# Predicted effects of sequence edits in a 94-residue minibinder against an SRPBCC family protein

The target is an SRPBCC family protein from Actinomycetota.

Target sequence: MARAYASAVIDATADAVWGGVRDFGDLASWFAPLVVSSAIDDGKAGDQVGAVRTCVLADGVRVQEHLLSHSDVERSCTYSVPDSPLAIEHYRATLRVTPVTVGDQAFVEWWATFDCALDEVEHWEQHFEQQLFQVGFENLGARFGRRAV

Starting binder sequence: GKKEEKEFLKELVEKLKEFKGDFIEPVFLKLKDKETGEILRVIAVFSRRKGILAIAPFSKSEKLKERFEKLKKDIVKEVEKEFGIKVNLKVYYQ

In silico complex, binder last:
């Protein structure tokens, strides 16, 4: 089983960052240009366990993702991607936002577990960490961050 | 000025040339306004096979977003020239 993990500190409050990411149907609002549209398929709320979102990637590929858990108290959610367009299976990911009290900042973590060919583990771990999770952190920093850089 | 835009276009093309895979691999760029020091950050994703270039420019400055809007035609021109394909450019302002 492979495990991808990344984290960053964002110069914004944990509540501001969580408020921007907590709606499961609203991924495209902060994860462009990788995800160019997103919506909940079945009329569920974006914080309702069992919600399914369809995401359209930049190249037109459609991916369905299933919300497995949501906690506003813990500022976390976990989701699965049962039919990945990548050569992986059993993808489960968690996004979590934790306050950093000094400076009133947000510690954001994103990780996933999945299965893939043994000789591809490092490739996929680096892909998710560097090409997806880090992109999300940069988008969140640019969108919600208090300081220009 | 126009020098910063030309450097940005060159860097964009060079970074897009490095992408060889079948997966979405983002490239990261910055366009700095040398007068104000403000920075437009850009994330771009290119599907050479499908001829799709998706770009998200990030800035709190409406002036920099307007400056980027004016670059769109030059972006298409330089990418089409370099890769020999027709490019559908999609921009997602943040």
């Amino acid at each position: 089983m492979a495990r991808a993990y990344a984290s960053a500190v964002i110069d914004a409050t944990a509540d501001a960052v969580w408020g921007g990411v907590r709606d499961f149907g609203d991924l495209a609002s902060w994860f462009a240009p990788l995800v160019v549209s997103s919506a909940i398929d079945d009329g569920k709320a974006g914080d309702q366990v069992g919600a399914v979102r369809t995401c359209v990637l930049a190249d037109g590929v459609r991916v369905q993702e299933h919300l497995l858990s949501h906690s506003d108290v813990e500022r976390s959610c976990t989701y699965s991607v049962p039919d990945s367009p990548l050569a992986i299976e059993h993808y489960r990911a968690t996004l979590r936002v934790t306050p950093v009290t000094v400076g009133d900042q947000a510690f954001v973590e994103w990780w996933a577990t999945f299965d893939c060919a043994l000789d591809e583990v490092e490739h996929w771990e680096q892909h998710f960490e560097q090409q997806l999770f880090q992109v999300g952190f940069e988008n969140l920093g640019a969108r919600f961050g208090r300081r220009a850089v | 000025g126009k020098k910063e835009e030309k450097e940005f276009l060159k860097e964009l093309v060079e970074k897009l040339k490095e992408f060889k895979g079948d997966f979405i691999e983002p490239v990261f760029l910055k366009l700095k306004d040398k007068e104000t020091g403000e920075i437009l950050r850009v994330i771009a994703v290119f599907s050479r096979r499908k001829g799709i270039l998706a770009i998200a420019p990030f800035s709190k400055s409406e002036k920099l977003k307007e400056r980027f809007e004016k670059l769109k035609k030059d972006i298409v021109k330089e990418v089409e020239k370099e890769f020999g394909i027709k490019v559908n450019l999609k921009v997602y302002y943040q």

All structures and binding outcomes described here were computed; none was measured in a laboratory.

## V42A + E82K

Applied to this binder, V42A + E82K was predicted to be beneficial for binding the target, and the pair was carried forward as the running best. Residue 42 lies in the binder's second strand and residue 82 in its second helix. Neither had a lasting contact with the target before or after the change. Elsewhere, binder Glu25 moved from target Gln131 to target His127, and binder Phe58 lost its contact with target Asn139. These small shifts do not explain the gain, and the two edits were not separated.

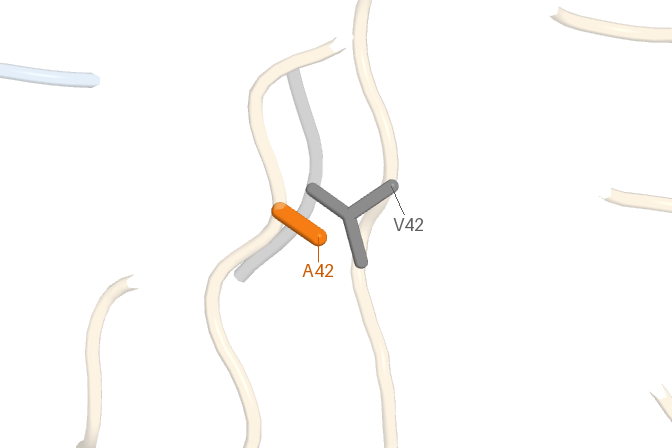
Close-up of V42A, with the old side chain in gray and the new one in orange; no target residue is close enough to be drawn in blue. The close-ups each come from a single predicted structure, whose polar contacts are dashed; the description keeps to bonds found in a majority of the models.

## E25P + V45W

Put simply, E25P + V45W was predicted to make this binder stick to the target more tightly than the running best, which it replaced. In the loop after the first helix, Pro25 kept the contact with target His127 and added Gln131. In the second strand, Val45 had touched target Pro33 and Leu34; Trp45 kept Leu34, gave up Pro33 and reached Ala58 and Asp59. Binder Ala54 and Tyr92 both gained contact with Pro33, and binder Phe58 regained Asn139. The broader contact may account for the improvement, though it cannot be assigned to either edit.

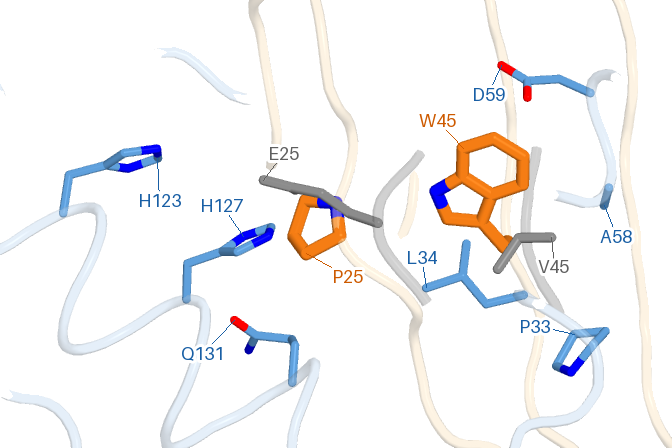
Close-up of V45W + E25P with target residues Pro33, Leu34, Ala58, Asp59, His123, His127 and Gln131.

## I43R + S59W

Due to I43R + S59W, the modelled interaction was severely undermined, and the running best stayed in place. Ile43, in the second strand, had rested against target Pro33, Val135 and Glu138, whereas Ser59, in a loop, had no lasting contact. The variant could not be placed on the target with confidence, so its new contacts are unknown. A plausible reason is that arginine's charge is costly to bury beside Pro33 and Val135, but the effect of Trp59 was not tested separately.

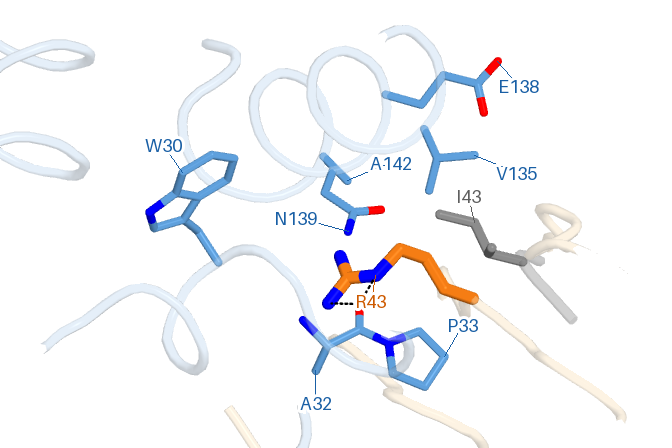
Close-up of I43R with target residues Trp30, Ala32, Pro33, Val135, Glu138, Asn139 and Ala142.

## E18K + P26S + W45V

Against the running best, the E18K + P26S + W45V variant was predicted to win on affinity, and it became the new running best. Residue 18, in the first helix, touched nothing on the target in either form. In the neighboring loop, Pro26 had contacted target Leu132 and Val135. Ser26 instead formed two hydrogen bonds with target Gln131, one through its own backbone and one from its side chain to the Gln131 backbone. Val45 returned to Pro33 while keeping Leu34 and Ala58, at the cost of Asp59. Serine's capacity for hydrogen bonding, which proline largely lacks, may have helped, but the three edits were judged only together.

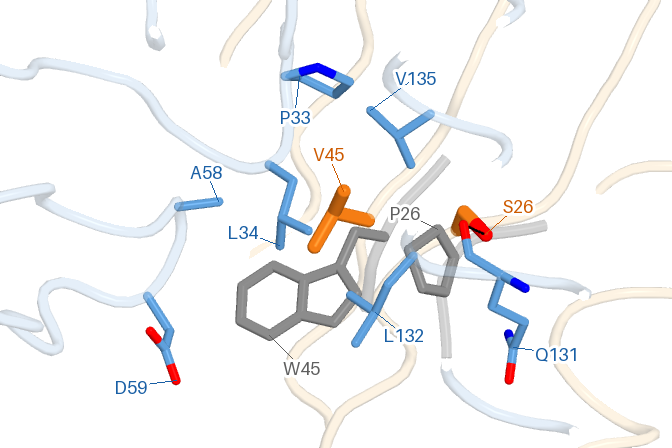
Close-up of W45V + P26S with target residues Pro33, Leu34, Ala58, Asp59, Gln131, Leu132 and Val135.

## P25S + A56Y

Applied to this binder, P25S + A56Y was predicted to be strongly detrimental to binding the target, and it was not carried forward. In the running best, loop residue Pro25 met target Leu34, His127, Gln131 and Leu132, while Ala56, in the third strand, sat against target Ala32 and Pro33. No reliable placement emerged for the variant, so neither new side chain can be assigned contacts. Tyrosine may simply be too bulky for the place held by alanine, although the loss of Pro25 could also have contributed.

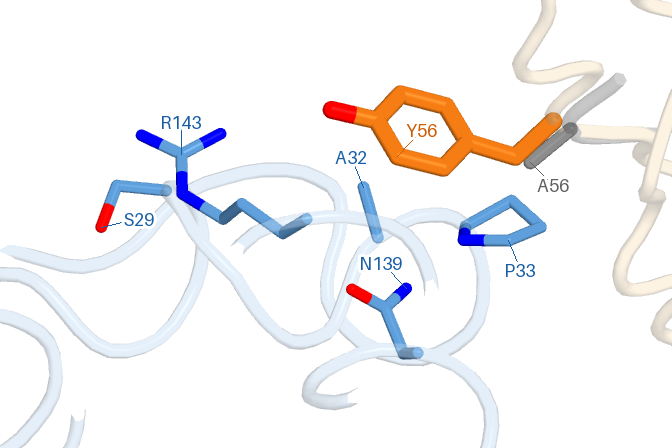
Close-up of A56Y with target residues Ser29, Ala32, Pro33, Asn139 and Arg143.

## R41Q + V45A

Put simply, R41Q + V45A was predicted to make this binder stick to the target far less tightly, so the running best was retained. Both residues lie in the second strand. Arg41 had formed a salt bridge with target Glu138; Gln41 touched Val149 instead. Val45 had covered target Pro33, Leu34 and Ala58, but Ala45 made only marginal contact with Pro33 and Ala58. Ser26 also lost its backbone hydrogen bond to Gln131. The likely cost is a lost charge pairing, a smaller nonpolar surface, or both.

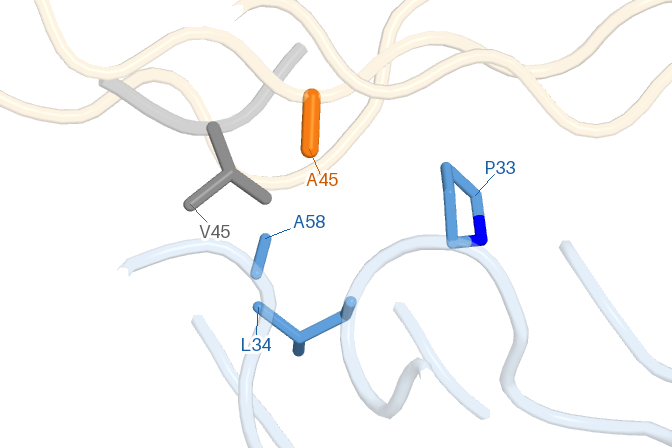
Close-up of V45A with target residues Pro33, Leu34 and Ala58.

## F23L + I39V + A56N

Due to F23L + I39V + A56N, the modelled interaction was severely undermined, and the edits were dropped. Loop residue Phe23 had contacted target Leu34 and Asp59; Leu23 only grazed them. In the second strand, Ile39's slight contact with target Val149 vanished with valine. Asn56 kept Ala32 and Pro33 and added a hydrogen bond to target Arg143, but the whole binder shifted. Losing the aromatic ring at position 23 may have loosened that edge, though the three edits cannot be disentangled.

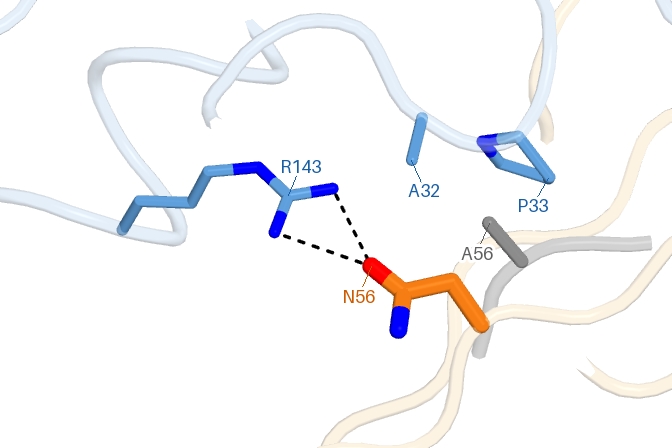
Close-up of A56N with target residues Ala32, Pro33 and Arg143.

## F19I + P25S + F28V

Against the running best, the F19I + P25S + F28V variant was predicted to lose heavily on affinity and was set aside. Phe19 had touched target Gln131, but Ile19 did not. Ser25 kept only a faint contact with Gln131 from Pro25's wider set. In the first strand, Phe28 had spanned target Gln134, Val135 and Glu138, whereas Val28 reached only Glu138. Smaller side chains probably covered less of the target's surface, but no single replacement can be blamed.

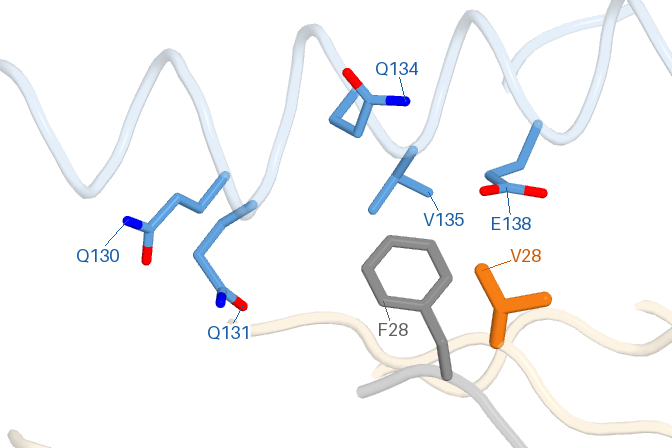
Close-up of F28V with target residues Gln130, Gln131, Gln134, Val135 and Glu138.

## F19Q + F58T

Applied to this binder, F19Q + F58T was predicted to be detrimental to binding the target, by a plain rather than a large margin, and the running best stood. Gln19 lost Phe19's contact with target Gln131. In the third strand, Phe58 had met target Asn139 and Ala142, while Thr58 kept only Ala142. New hydrogen bonds ran from binder Gln94 to Asn139 and from the Lys90 side chain to the backbone of target Ala58, but Lys50 lost its bond to the Asp59 backbone. The added polar contacts may not have offset the loss of two aromatic side chains.

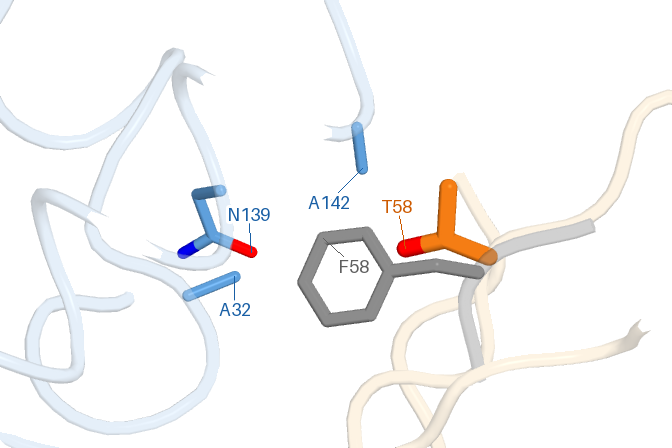
Close-up of F58T with target residues Ala32, Asn139 and Ala142.

## P25E + S26P

Put simply, P25E + S26P was predicted to make this binder stick to the target far less tightly, and it was not adopted. The pair restored the starting residues at these two loop positions. Glu25 kept only Gln131 of Pro25's four target contacts. Pro26 touched Gln131 and Val135 but lost both of Ser26's hydrogen bonds to Gln131. Those losses plausibly explain the result, and they suggest that Pro25 and Ser26 are valuable as a pair, without showing which matters more.

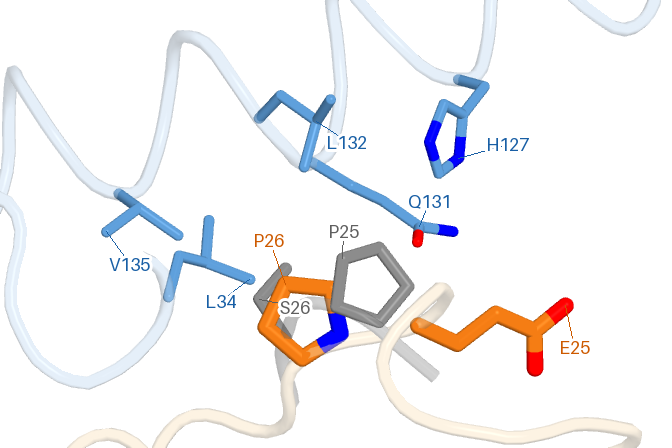
Close-up of P25E + S26P with target residues Leu34, His127, Gln131, Leu132 and Val135.

## I39W + Y92L

Due to I39W + Y92L, the modelled interaction was severely undermined, leaving the running best unchanged. Ile39 had made only slight contact with target Val149, and Trp39 made none. In the fourth strand, Tyr92 had rested against target Pro33 and Val36; Leu92 kept Pro33 but lost Val36. Leucine lacks tyrosine's aromatic ring and may cover this patch less well, yet Trp39 could also have done harm.

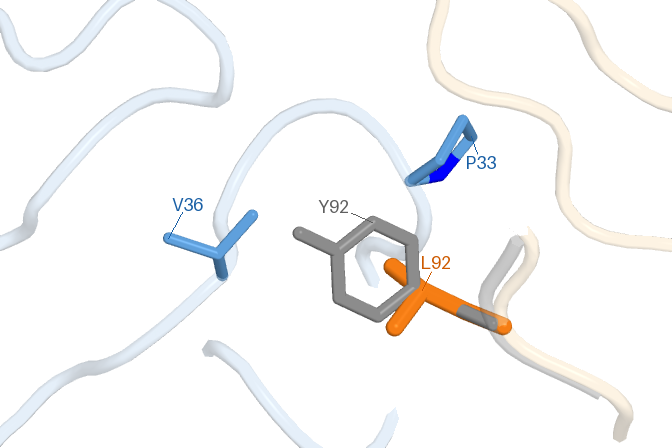
Close-up of Y92L with target residues Pro33 and Val36.

## R41Q + I43V

Against the running best, the R41Q + I43V variant was predicted to lose heavily on affinity, and it was not kept. Gln41 gave up the salt bridge with target Glu138 for a slight contact with Ala142. Val43 still met Pro33 but no longer reached Val135 or Glu138. The lost charge pairing and the shorter side chain are both plausible causes, and this design does not separate them.

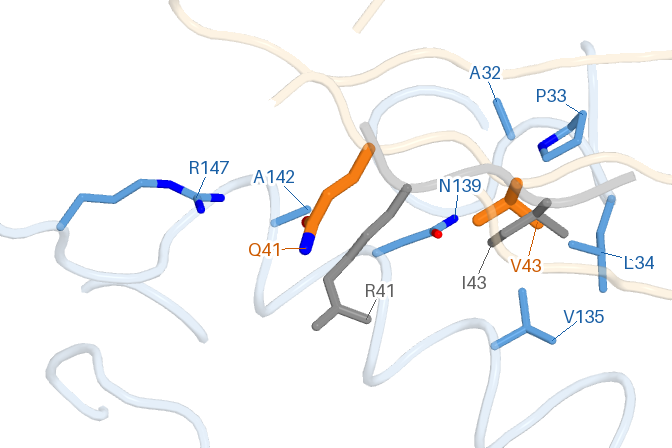
Close-up of I43V + R41Q with target residues Ala32, Pro33, Leu34, Val135, Asn139, Ala142 and Arg147.

## F58R + Q94H

Applied to this binder, F58R + Q94H was predicted to be strongly detrimental to binding the target, so the running best remained. Arg58 kept Phe58's contacts with target Asn139 and Ala142, and added a salt bridge with Glu138 and a hydrogen bond to Asn139. In the final loop, His94 touched target Ala32 more weakly than Gln94 had. The contacts do not explain so large a loss; new polar bonds at position 58 were evidently no guarantee of a better prediction.

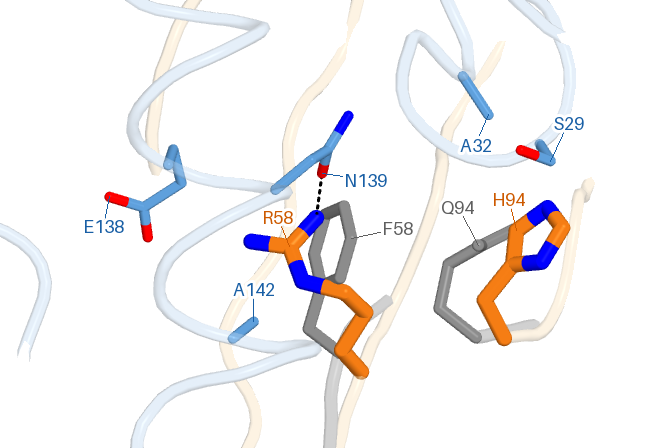
Close-up of F58R + Q94H with target residues Ser29, Ala32, Glu138, Asn139 and Ala142.

## A56W + F58I

Put simply, A56W + F58I was predicted to make this binder stick to the target far less tightly, and neither edit was carried forward. Trp56 kept Ala32 and Pro33 and added target Asn139 and Arg143. Ile58 kept Ala142 but lost Asn139, and the binder shifted on the target. Tryptophan's bulk may have disturbed the fit despite its extra contacts, though the loss of Phe58 is an equally open explanation.

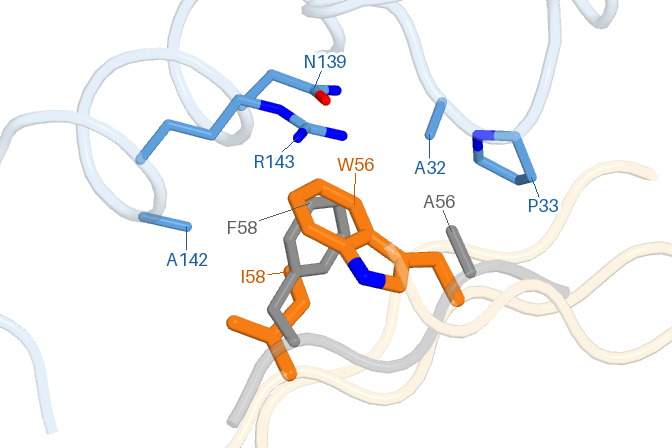
Close-up of A56W + F58I with target residues Ala32, Pro33, Asn139, Ala142 and Arg143.

## P25H + F28L + F58H

Due to P25H + F28L + F58H, the modelled interaction was severely undermined, and the running best was retained. His25 made only faint contact with target Gln131. Leu28 kept Glu138 but lost Gln134 and Val135, and His58 kept Ala142 but lost Asn139. Reduced contact at all three positions probably contributed, in proportions that remain unknown.

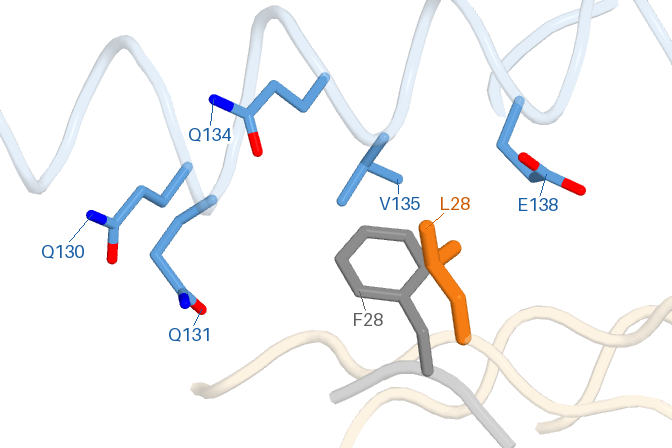
Close-up of F28L with target residues Gln130, Gln131, Gln134, Val135 and Glu138.

## F58Y + K60E

Against the running best, the F58Y + K60E variant was predicted to lose heavily on affinity and was rejected. Tyr58 kept Ala142, lost Asn139, and formed hydrogen bonds to the Ala142 backbone and to target Arg147. Loop residue Lys60 had only skimmed target Gly145 and Ala148; Glu60 formed a salt bridge with Arg147. The gained polar contacts leave the poor result largely unexplained.

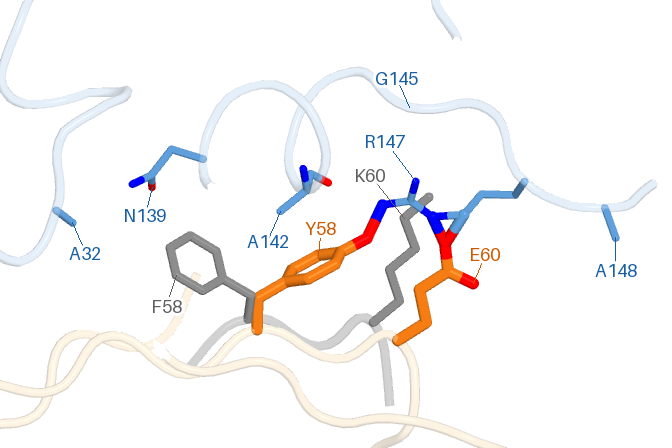
Close-up of F58Y + K60E with target residues Ala32, Asn139, Ala142, Gly145, Arg147 and Ala148.

## S26T + V45K + A54L

Applied to this binder, S26T + V45K + A54L was predicted to be strongly detrimental to binding the target, and the running best stood. Ser26 had been hydrogen-bonded to Gln131, Val45 had covered Pro33, Leu34 and Ala58, and Ala54, in the third strand, had touched Pro33. The variant settled into no dependable position, so its contacts cannot be described. Lysine's charge is a poor match for the nonpolar surroundings of position 45, but the other two edits may share the blame.

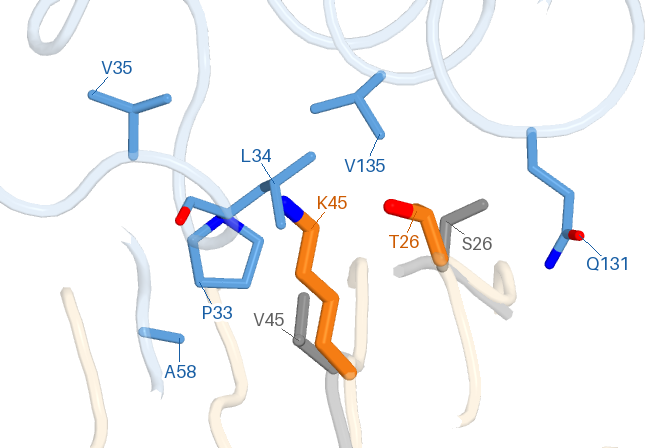
Close-up of S26T + V45K, with the variant laid onto the earlier design's pose, and target residues Pro33, Leu34, Val35, Ala58, Gln131 and Val135.

## Final design

The overall best was the E18K + P26S + W45V design, which also carried V42A, E82K and E25P; position 45 was valine again, as at the start. It was predicted to bind far better than the starting design.

Final binder sequence: GKKEEKEFLKELVEKLKKFKGDFIPSVFLKLKDKETGEILRAIAVFSRRKGILAIAPFSKSEKLKERFEKLKKDIVKEVEKKFGIKVNLKVYYQ

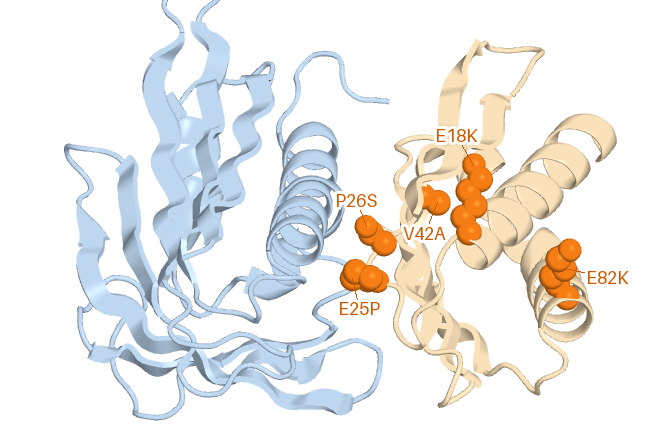
The whole final complex, with the target in pale blue, the binder in pale orange and the side chains that differ from the start as orange spheres.

## What this target wants from a binder

The predictions favor a largely nonpolar binder face with a few well-placed polar contacts. At its center, Ile43 meets target Pro33, Val135 and Glu138; designs with arginine or the shorter valine there fared far worse. Aromatic residues are favored around it: Phe28 against Gln134, Val135 and Glu138, Phe58 against Asn139 and Ala142, Phe23 against Leu34 and Asp59, and Tyr92 against Pro33 and Val36. Every design that replaced one of them lost ground, always alongside other edits.

Position 45 favors a nonpolar side chain. Valine and tryptophan both appeared in improved designs, while alanine and lysine appeared in much weaker ones. Ala56 and Ala54 lie close to Pro33, and larger replacements there are best approached with caution. In the loop, Pro25 and Ser26 are favored together over the original glutamate and proline.

Charge appears useful where it has a partner. Arg41 pairs with target Glu138, and both designs that lost this pairing fell far behind, though each carried a second edit. Lys50 pairs with target Asp59 and was never altered, so its importance is untested. The main things to avoid are charge in the nonpolar center, trimming of the large side chains, and the assumption that an added hydrogen bond or salt bridge will repay a lost aromatic residue. The contributions of E18K, V42A and E82K, which touch nothing on the target, remain unresolved.